# Mutating a nanobody against a YokE-like PH domain protein

The target was a YokE-like PH domain-containing protein from Thermoprotei, possibly just one domain of it. The site comprised a β-strand, a neighbouring helix and nearby loop residues.

Target sequence: MSIENYLMPGEEIQYKASNVEIGGSTYDLYVTNKRVVLFKARGLIFKRADLLAYRMSDIQNVTYREEGLVFKKGVLGIELAKARVEVKGKPDAIRGAYQVIMQFWGA

Starting nanobody (VHH): QVQLQESGGGLVQAGGSLRLSCAVSGSILIFDEFDWYRQAPGKQRELVASLLRDGSTNYADSVKGRFTITRDNAKNTVYLQMNSLKPEDTAVYYCHAVRAAGSNGDYWFFYWGQGTQVTVSS

Structure prediction before any mutation:
């Protein structure tokens, strides 16, 4: 099961990062020209997937910070009307996601 | 910031040839993969050809033996040579590039050109 099955018409993938985390659960992060998408295919049977999708137009703010001392994590904050989501991973990977989001969110 | 710009599209008779160019505004050497996609009206965008950093290539079955992807590193340009063109090759052709990053190659940037129209008349 691949992310391509869940793309909207005219949606183009601009960035991917493997093995990011939300609340201890692991996802692949995609940034498209339209959305930020977190995708996890479940199990060996791949009969269903967890997909979290946030349209650029629904994001109220995006933040980047680092945490930790020796083994630092990047933290991407996605602020929505009634929620905040934090996506964690390797600093370079999360910073790349932030930079690409800023290109399409602020455009 | 890297940009991809296609050129070389146009109108051509069936059986003819065209060469598409994709100019890279920065160094072509940072990329792990170049691809050509095409999209006919009312259809999904489809992968046509790929060229990997190691020089290996892949082609869609519908174009194998007729199309060739190449690169010229000195000119920072990727090409698609299209021979024996058919009306079903009519589409907008897009240049696409992939840059893998991180110490384990575990995140990727993707770049799209704006597209160039190819029209093959019978």
């Amino acid at each position: 099961m691949s992310i391509e099955n869940y793309l909207m018409p005219g949606e183009e993938i601009q960035y991917k990062a493997s093995n990011v985390e939300i609340g201890g659960s692991t996802y692949d992060l995609y940034v498209t020209n339209k959305r930020v998408v977190l995708f996890k295919a479940r199990g060996l049977i791949f009969k269903r997937a967890d997909l979290l999708a946030y349209r650029m137009s629904d994001i109220q703010n995006v933040t980047y910070r680092e945490e930790g001392l020796v083994f630092k994590k990047g933290v991407l904050g996605i602020e929505l009307a009634k929620a905040r989501v934090e996506v964690k991973g390797k600093p370079d990977a999360i910073r790349g996601a932030y930079q690409v989001i800023m290109q399409f969110w602020g455009a | 910031q890297v940009q991809l710009q296609e050129s070389g599209g146009g109108l051509v008779q069936a059986g003819g040839s065209l060469r598409l160019s994709c100019a890279v505004s920065g160094s072509i050497l940072i990329f792990d993969e170049f691809d050509w996609y095409r999209q006919a009206p009312g259809k999904q965008r489809e992968l046509v050809a790929s060229l990997l950093r190691d020089g290996s290539t892949n082609y869609a079955d519908s174009v194998k033996g007729r199309f060739t992807i190449t690169r010229d590193n000195a000119k920072n340009t990727v090409y698609l040579q299209m021979n024996s063109l058919k009306p079903e090759d009519t589409a907008v052709y897009y240049c696409h590039a992939v840059r893998a990053a991180g110490s384990n190659g575990d995140y990727w940037f993707f770049y799209w050109g704006q597209g160039t129209q190819v029209t093959v008349s019978s």

Both chains are numbered sequentially, not by an antibody scheme. All structures and binding changes here came from computational prediction, and none was measured.

In the starting model, the binder's CDR3 ran along the target strand, with backbone hydrogen bonds from Asp106, Trp108 and Phe110 to target Ser18, Lys16 and Gln14, respectively. Framework Arg45 formed a salt bridge with target Glu12, while framework Trp112 rested on that glutamate and hydrogen-bonded to the backbone of target Ile13.

Each design mutated the baseline, meaning the best nanobody so far, and was compared with it. Mutations lay in CDR3 unless noted.

## 1. p.Asn104Glu + p.Phe109Tyr

Binder Asn104 only grazed target Lys90, while Phe109 lay against target Tyr15, Gly96 and Val100. Predicted affinity rose, and both mutations entered the baseline. Glu104 formed a salt bridge with target Lys90, and Tyr109 kept target Tyr15 and Val100 but lost Gly96. The new charge pair was a plausible source of the gain, although neither mutation was tried alone.

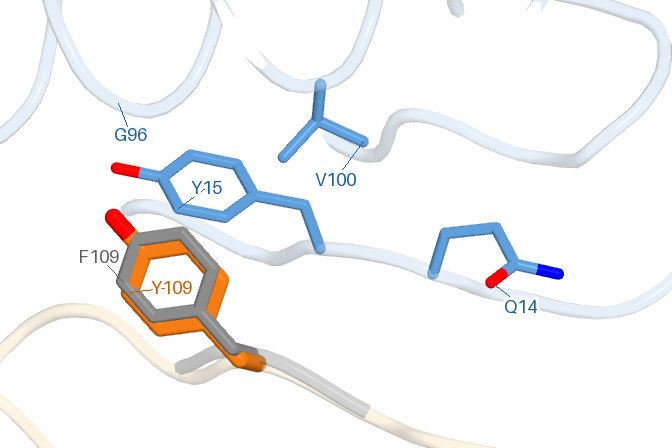
The p.Phe109Tyr site, with the old side chain gray, the new one orange, and target Gln14, Tyr15, Gly96 and Val100 blue. Here and below, any dashes link polar atoms that lie close in one sampled model; a bond that most other predictions lack is treated as absent in the text.

## 2. p.Glu33Arg + p.Phe110His

Glu33, in the binder's CDR1, had no steady partner; Phe110 covered target Ile13 through Lys16. The modelled interaction got weaker. Arg33 found no partner either, and His110 kept the backbone bond but lay only against target Ile13 and Gln14. The smaller, more polar ring may have buried less of the strand, though the charge reversal could also have mattered.

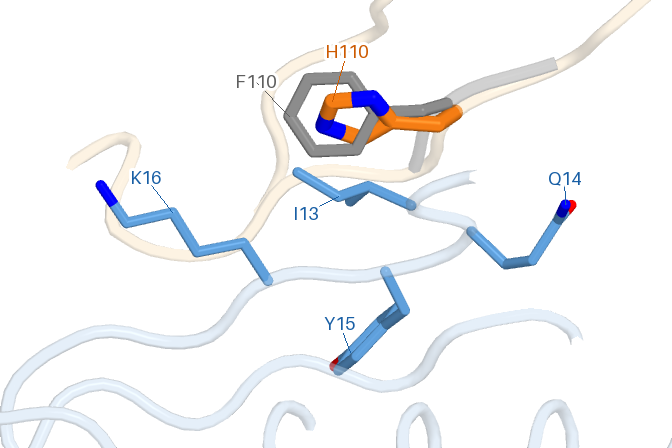
The p.Phe110His site with target Ile13, Gln14, Tyr15 and Lys16.

## 3. p.Glu104Tyr + p.Trp108Asp

Binder Glu104 paired with target Lys90, and Trp108 lay along target Lys16. Computed binding went down sharply, and the nanobody could not be placed reliably. Tyrosine could not replace the charge pair, and aspartate was probably too short to cover the lysine's aliphatic stem.

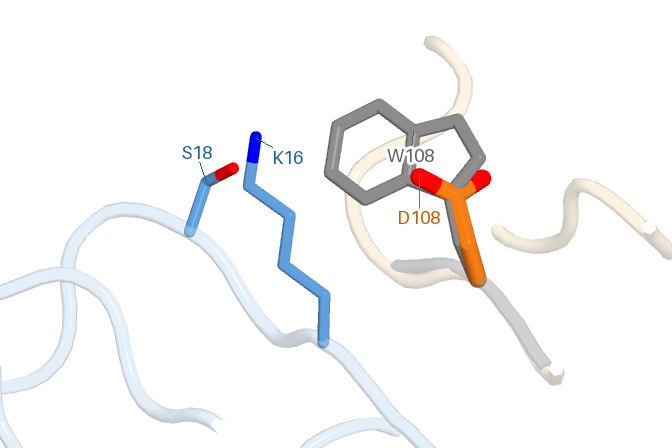
The p.Trp108Asp site with target Lys16 and Ser18.

## 4. p.Tyr107Phe + p.Tyr109Ser

Binder Tyr107 nestled among target Tyr15, Ala17, Asp92 and Ala93, while Tyr109 bridged target Tyr15 and Val100. The pair was predicted to be strongly deleterious. Phe107 kept the same neighbours, but Ser109 merely brushed target Gln14 and Tyr15. Losing the ring between strand and helix seemed the likelier cause, though the missing hydroxyl at 107 may have contributed.

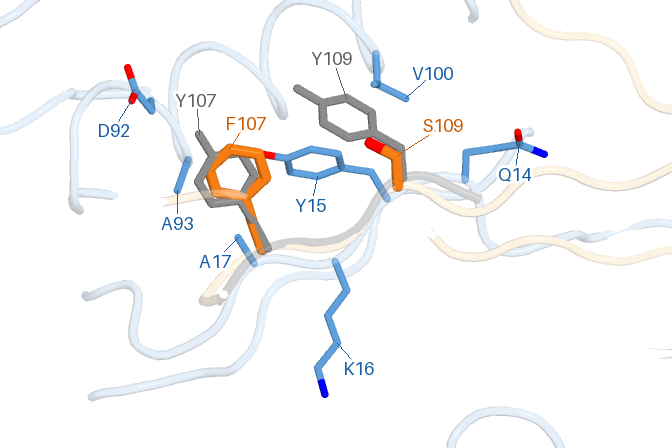
The p.Tyr107Phe + p.Tyr109Ser sites with target Tyr15, Ala17, Asp92, Ala93 and Val100.

## 5. p.Glu104Ser + p.Tyr107Phe + p.Tyr109Ser + p.Phe110Tyr

Binder Glu104 held target Lys90, and the rings at 107, 109 and 110 all touched target Tyr15. Predicted affinity fell steeply, with no dependable binding mode. Giving up the salt bridge probably compounded the previous design's packing loss, leaving Tyr110 impossible to judge.

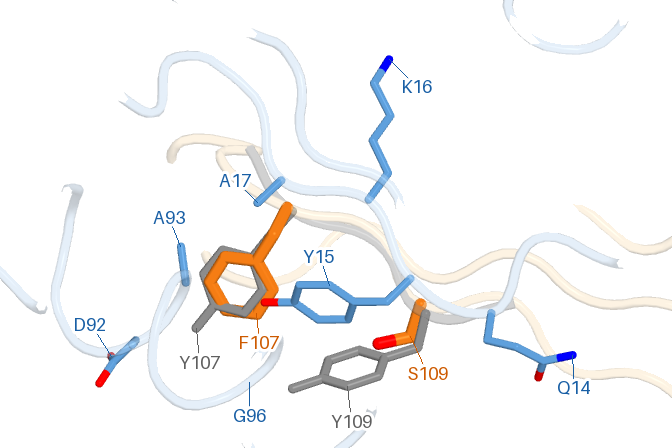
The p.Tyr107Phe + p.Tyr109Ser sites with target Tyr15, Ala17, Asp92, Ala93 and Gly96.

## 6. p.Tyr107Leu + p.Phe110Ile

Binder Tyr107 reached from the target strand to the helix, and Phe110 spread over target Ile13 through Lys16. The mutations were expected to reduce affinity greatly, and the docking became uncertain. Both replacements were hydrophobic, suggesting that at least one site also needed a ring's flat shape or reach.

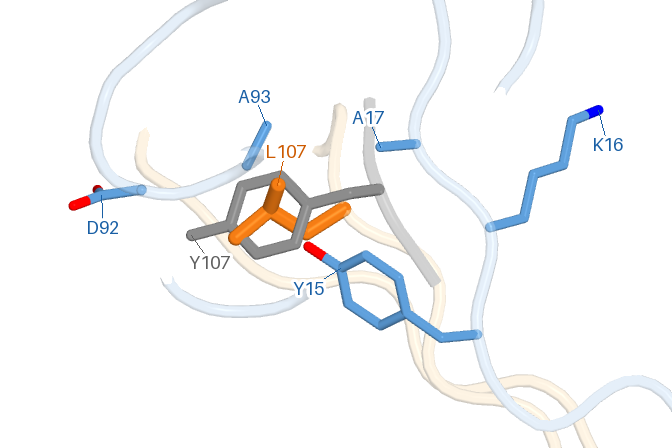
The p.Tyr107Leu site with target Tyr15, Ala17, Asp92 and Ala93.

## 7. p.Phe34Met + p.Gly102Asn + p.Trp108Gly + p.Tyr109Phe

Binder Phe34 (CDR1) and Gly102 had no lasting target contacts; Trp108 touched target Lys16, and Tyr109 target Tyr15 and Val100. The modelled interaction became much weaker, without a trustworthy arrangement. Phe109 had been accommodated at the start, so suspicion fell more on Gly108, which offered no side chain and could have loosened the paired backbone.

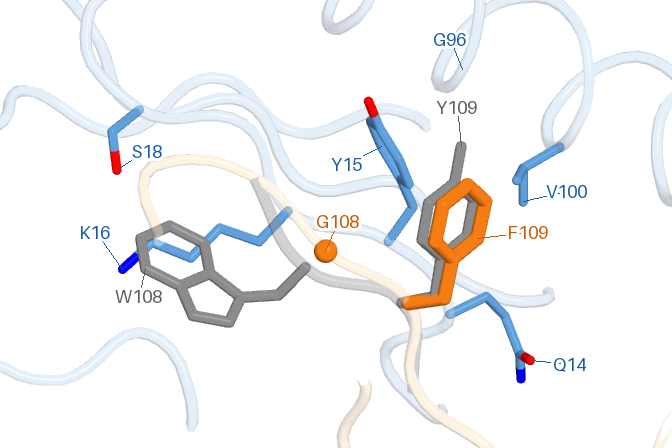
The p.Trp108Gly + p.Tyr109Phe sites with target Tyr15, Lys16, Gly96 and Val100.

## 8. p.Asp106Val + p.Tyr107Ser + p.Trp108Phe + p.Tyr109Thr

Binder Asp106 formed a salt bridge with target Lys90, Trp108 covered target Lys16, and both tyrosines spanned strand and helix. Computed binding dropped heavily, and no convincing complex emerged. Losing the acid and shrinking both tyrosines presumably removed too much support at once.

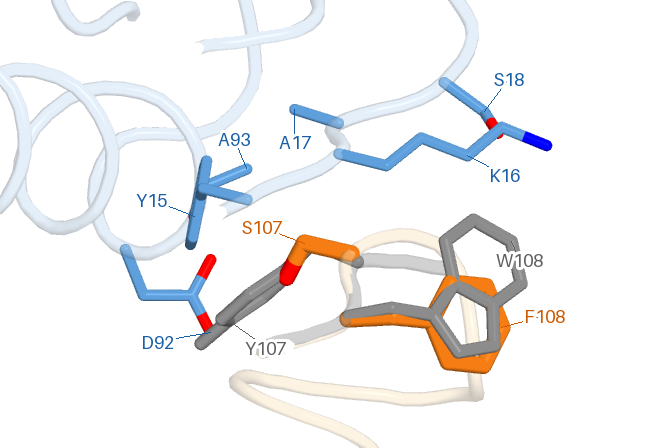
The p.Tyr107Ser + p.Trp108Phe sites with target Tyr15, Lys16, Asp92 and Ala93.

## 9. p.Tyr107Phe + p.Trp108Tyr + p.Tyr109Trp + p.Phe110Pro

These binder aromatics lined target Ile13 through Ala17, with Phe110 backbone-bonded to target Gln14. The combination was predicted to be highly deleterious, and its placement was unresolved. Proline lacks an amide hydrogen and could have disrupted the strand pairing, although the ring swaps could not be cleared.

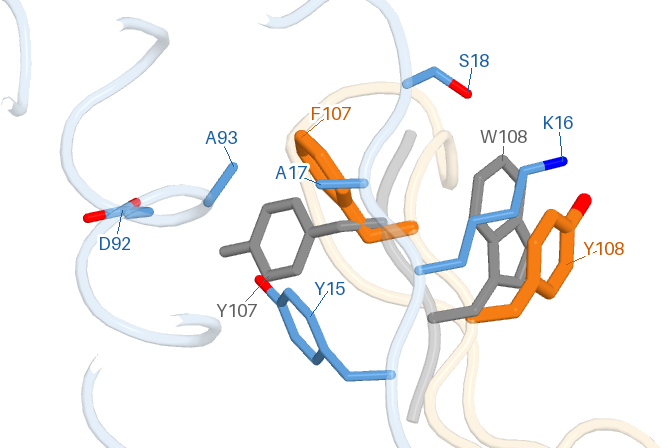
The p.Tyr107Phe + p.Trp108Tyr sites, laid onto the baseline pose, with target Tyr15, Lys16, Asp92 and Ala93.

## 10. p.Glu104Gln + p.Tyr107Leu + p.Trp108Asp + p.Tyr109Leu

Binder Glu104 and Trp108 engaged target Lys90 and Lys16, respectively, while the tyrosines shared target Tyr15. Predicted affinity fell a long way, and the model settled on no clear orientation. The likely costs were a neutralised charge pair and the loss of aromatic surface.

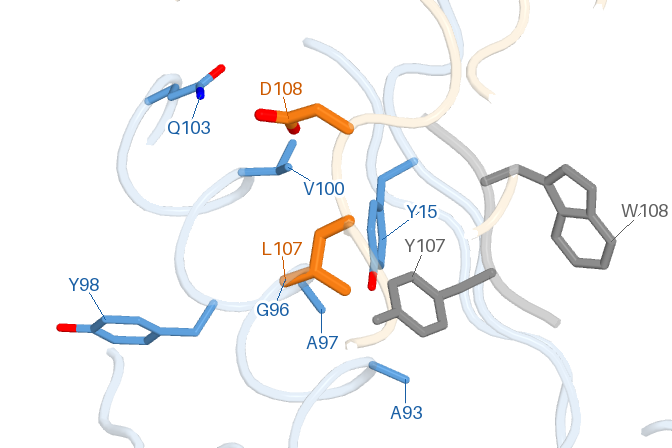
The p.Tyr107Leu + p.Trp108Asp sites, laid onto the baseline pose, with target Tyr15, Ala93, Gly96 and Val100.

## 11. p.Glu104Arg + p.Asp106Gln + p.Trp108Met + p.Tyr109Arg

Both binder acids paired with target Lys90; Trp108 lay on target Lys16, and Tyr109 reached target Val100. This set was expected to reduce affinity severely, and its contacts could not be read reliably. Replacing the acids and adding arginines plausibly turned attraction to the target's lysines into repulsion.

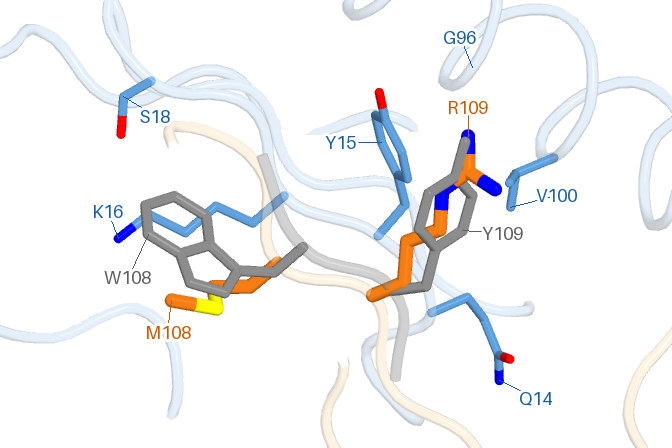
The p.Trp108Met + p.Tyr109Arg sites, laid onto the baseline pose, with target Tyr15, Lys16 and Val100.

## 12. p.Trp108Asp + p.Phe110His

Binder Trp108 and Phe110 both touched target Lys16 and made backbone bonds to the strand. Computed binding went far down, leaving the geometry in doubt. His110 had still docked in design 2, which pointed toward Asp108, a short side chain poorly suited to β-strands, or toward losing both large rings together.

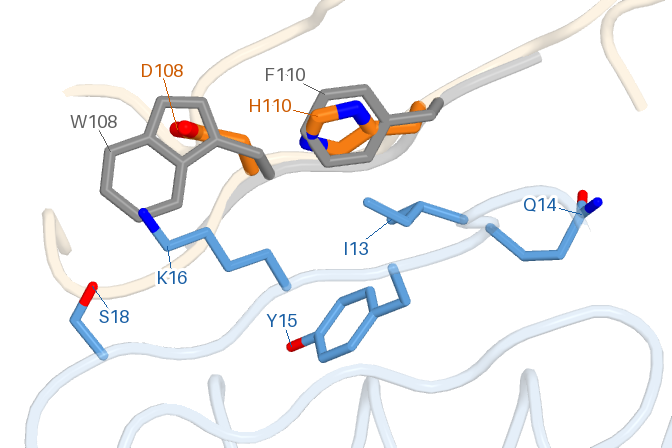
The p.Trp108Asp + p.Phe110His sites with target Ile13, Gln14, Tyr15 and Lys16.

## 13. p.Glu104Met + p.Tyr107Trp + p.Tyr109His + p.Phe110Asn

Binder Glu104 bridged to target Lys90, and the rings at 107, 109 and 110 surrounded target Tyr15. The modelled interaction weakened greatly, with no credible docking. Tryptophan may have crowded the helix while the polar replacements thinned the packing, but these effects could not be separated from the lost charge.

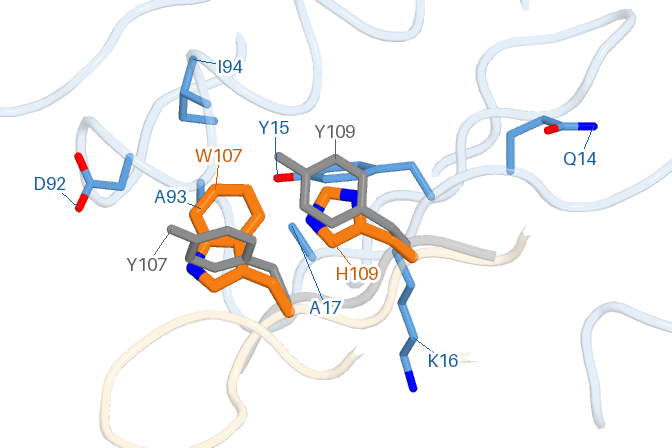
The p.Tyr107Trp + p.Tyr109His sites, laid onto the baseline pose, with target Tyr15, Ala17, Asp92 and Ala93.

## 14. p.Glu104Asn + p.Asp106Phe + p.Trp108Tyr + p.Tyr109Lys

Binder Glu104 and Asp106 shared target Lys90, Trp108 met target Lys16, and Tyr109 sat on target Tyr15 and Val100. Predicted affinity plunged, and the nanobody's position was ill-defined. With both acids gone and a charge introduced at a largely nonpolar patch, two anchors had probably been undermined.

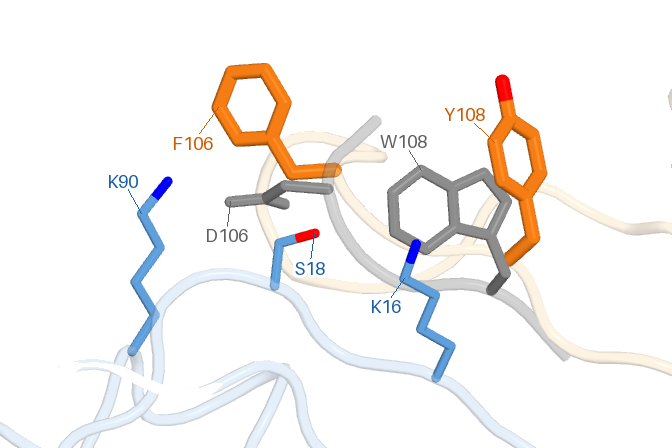
The p.Asp106Phe + p.Trp108Tyr sites, laid onto the baseline pose, with target Lys16, Ser18 and Lys90.

## 15. p.Leu29Ser + p.Glu33Arg + p.Trp108Glu + p.Phe110His

Binder Leu29 and Glu33, both in CDR1, had no steady partners; Trp108 lay along target Lys16, and Phe110 covered target Ile13 through Lys16. The combination was predicted to be beneficial, and all its mutations joined the baseline.

Ser29 and Arg33 made no steady contacts, and His110 sat as in design 2. Glu108 preserved both the backbone bond and the packing against target Lys16, while framework Arg45 gained packing against target Glu12. Since design 2 already contained Arg33 and His110, the difference lay with Ser29, Glu108 or both. Glutamate, longer than aspartate, may have suited the lysine in both reach and charge, although no salt bridge appeared.

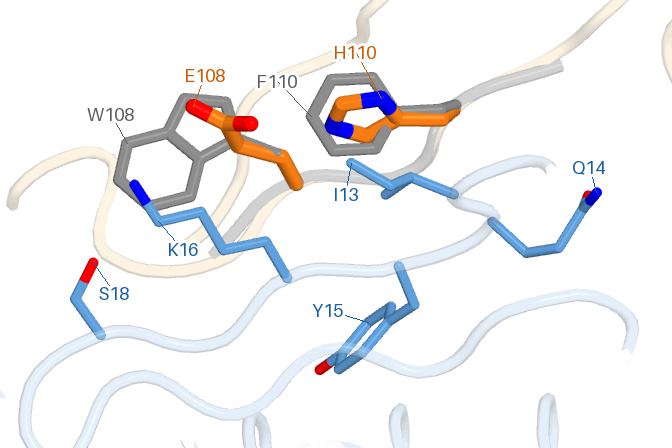
The p.Trp108Glu + p.Phe110His sites with target Ile13, Gln14, Tyr15 and Lys16.

## 16. p.Tyr107Lys + p.Tyr109Phe

Binder Tyr107 contacted target Tyr15, Ala17, Asp92 and Ala93; Tyr109 contacted target Tyr15 and Val100. Computed binding went down steeply. Lys107 gained a salt bridge to target Asp92 but lost Ala17, and Phe109 retained only target Tyr15. The charge pair apparently could not repay the lost packing.

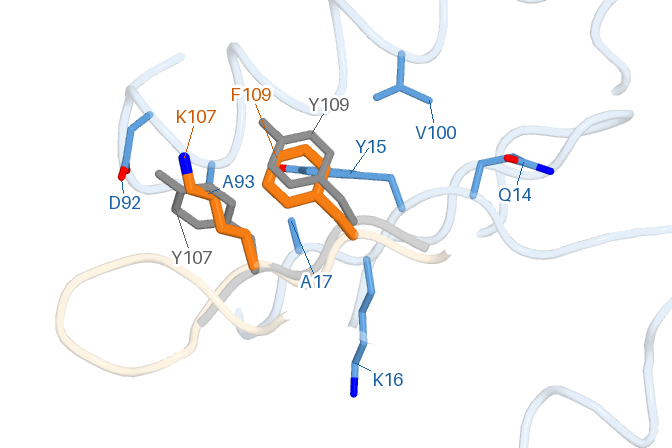
The p.Tyr107Lys + p.Tyr109Phe sites with target Tyr15, Ala17, Asp92 and Val100.

## 17. p.Ser103Arg + p.Tyr107Ile + p.Glu108Leu + p.His110Ser

Binder Ser103 skimmed target Lys90, Tyr107 spanned strand and helix, Glu108 lay on target Lys16, and His110 met target Ile13 and Gln14. The modelled interaction got far weaker. Arg103 found no partner, Ile107 lost target Ala17, and Ser110 lost target Ile13, while Leu108 kept its predecessor's contacts. The backbone bonds at 108 and 110 survived, so thinner packing or a less favorable charge probably explained the drop.

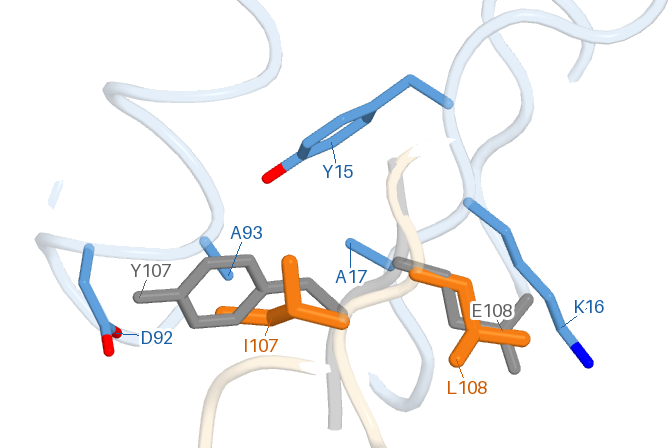
The p.Tyr107Ile + p.Glu108Leu sites with target Tyr15, Lys16, Ala17, Asp92 and Ala93.

## 18. p.Asp106Asn + p.Tyr107Phe + p.Tyr109Phe + p.His110Leu

Binder Asp106 paired with target Lys90, the tyrosines flanked target Tyr15, and His110 touched target Ile13 and Gln14. These mutations were expected to reduce affinity sharply. Phe107 kept its neighbours, Phe109 added target Gly96, and Leu110 added target Tyr15. However, Asn106 kept only its backbone bond, and binder Glu108 no longer lay against target Lys16. Weaker engagement of the lysines, or loss of the tyrosine hydroxyls, may have outweighed the extra packing.

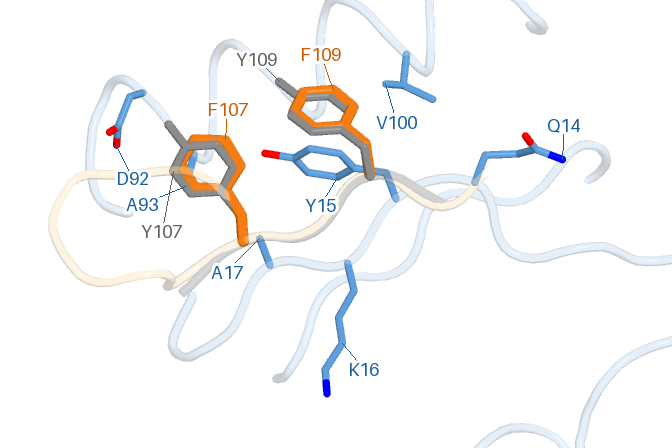
The p.Tyr107Phe + p.Tyr109Phe sites with target Tyr15, Ala17, Asp92, Ala93 and Val100.

## 19. p.Asp32Asn + p.Val98Ile

Neither binder Asp32, in CDR1, nor Val98 touched the target steadily. The pair was predicted to be roughly neutral and was not carried forward. The replacements made no steady contacts either, as might be expected of conservative changes away from the interface.

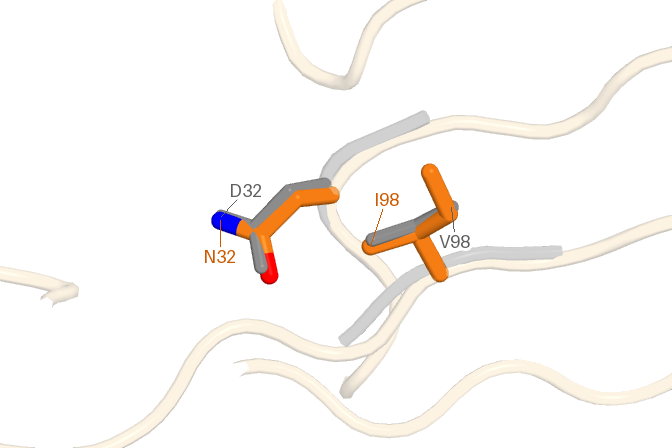
The p.Asp32Asn + p.Val98Ile sites, with no target residue close enough to draw.

## The best design and what the target wants

Design 15 was the best overall, carrying p.Leu29Ser + p.Glu33Arg + p.Asn104Glu + p.Trp108Glu + p.Phe109Tyr + p.Phe110His.

Final sequence: QVQLQESGGGLVQAGGSLRLSCAVSGSISIFDRFDWYRQAPGKQRELVASLLRDGSTNYADSVKGRFTITRDNAKNTVYLQMNSLKPEDTAVYYCHAVRAAGSEGDYEYHYWGQGTQVTVSS

Its predicted binding was far better than the starting nanobody's, though the modelled interface was only moderately confident. Framework Tyr37 hydrogen-bonded to target Glu4, and the Glu104 salt bridge of design 1 was not among the final contacts.

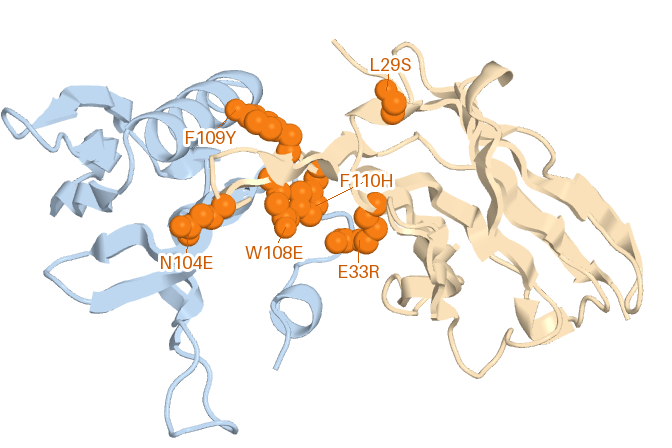
The final complex, with the target pale blue, the binder pale orange and the side chains that differ from the start as orange spheres.

The predictions favored a CDR3 whose backbone paired with the target strand through binder positions 106, 108 and 110, supported by framework Arg45 and Trp112 at target Glu12. They favored Asp106 facing target Lys90, perhaps helped by Glu104, and aromatic rings at 107 and 109 around target Tyr15, between strand and helix. Tyrosine occupied both positions in the best design. Binder position 108 accepted tryptophan or glutamate along target Lys16, and position 110 accepted phenylalanine or, in the right combination, histidine over target Ile13 and Gln14.

Because mutations always came in groups, the warnings remained inferences. The predictions argued against removing the acid at binder position 106, replacing the rings at 107 or 109 with small, aliphatic or basic side chains, and placing aspartate or glycine at 108 or proline at 110.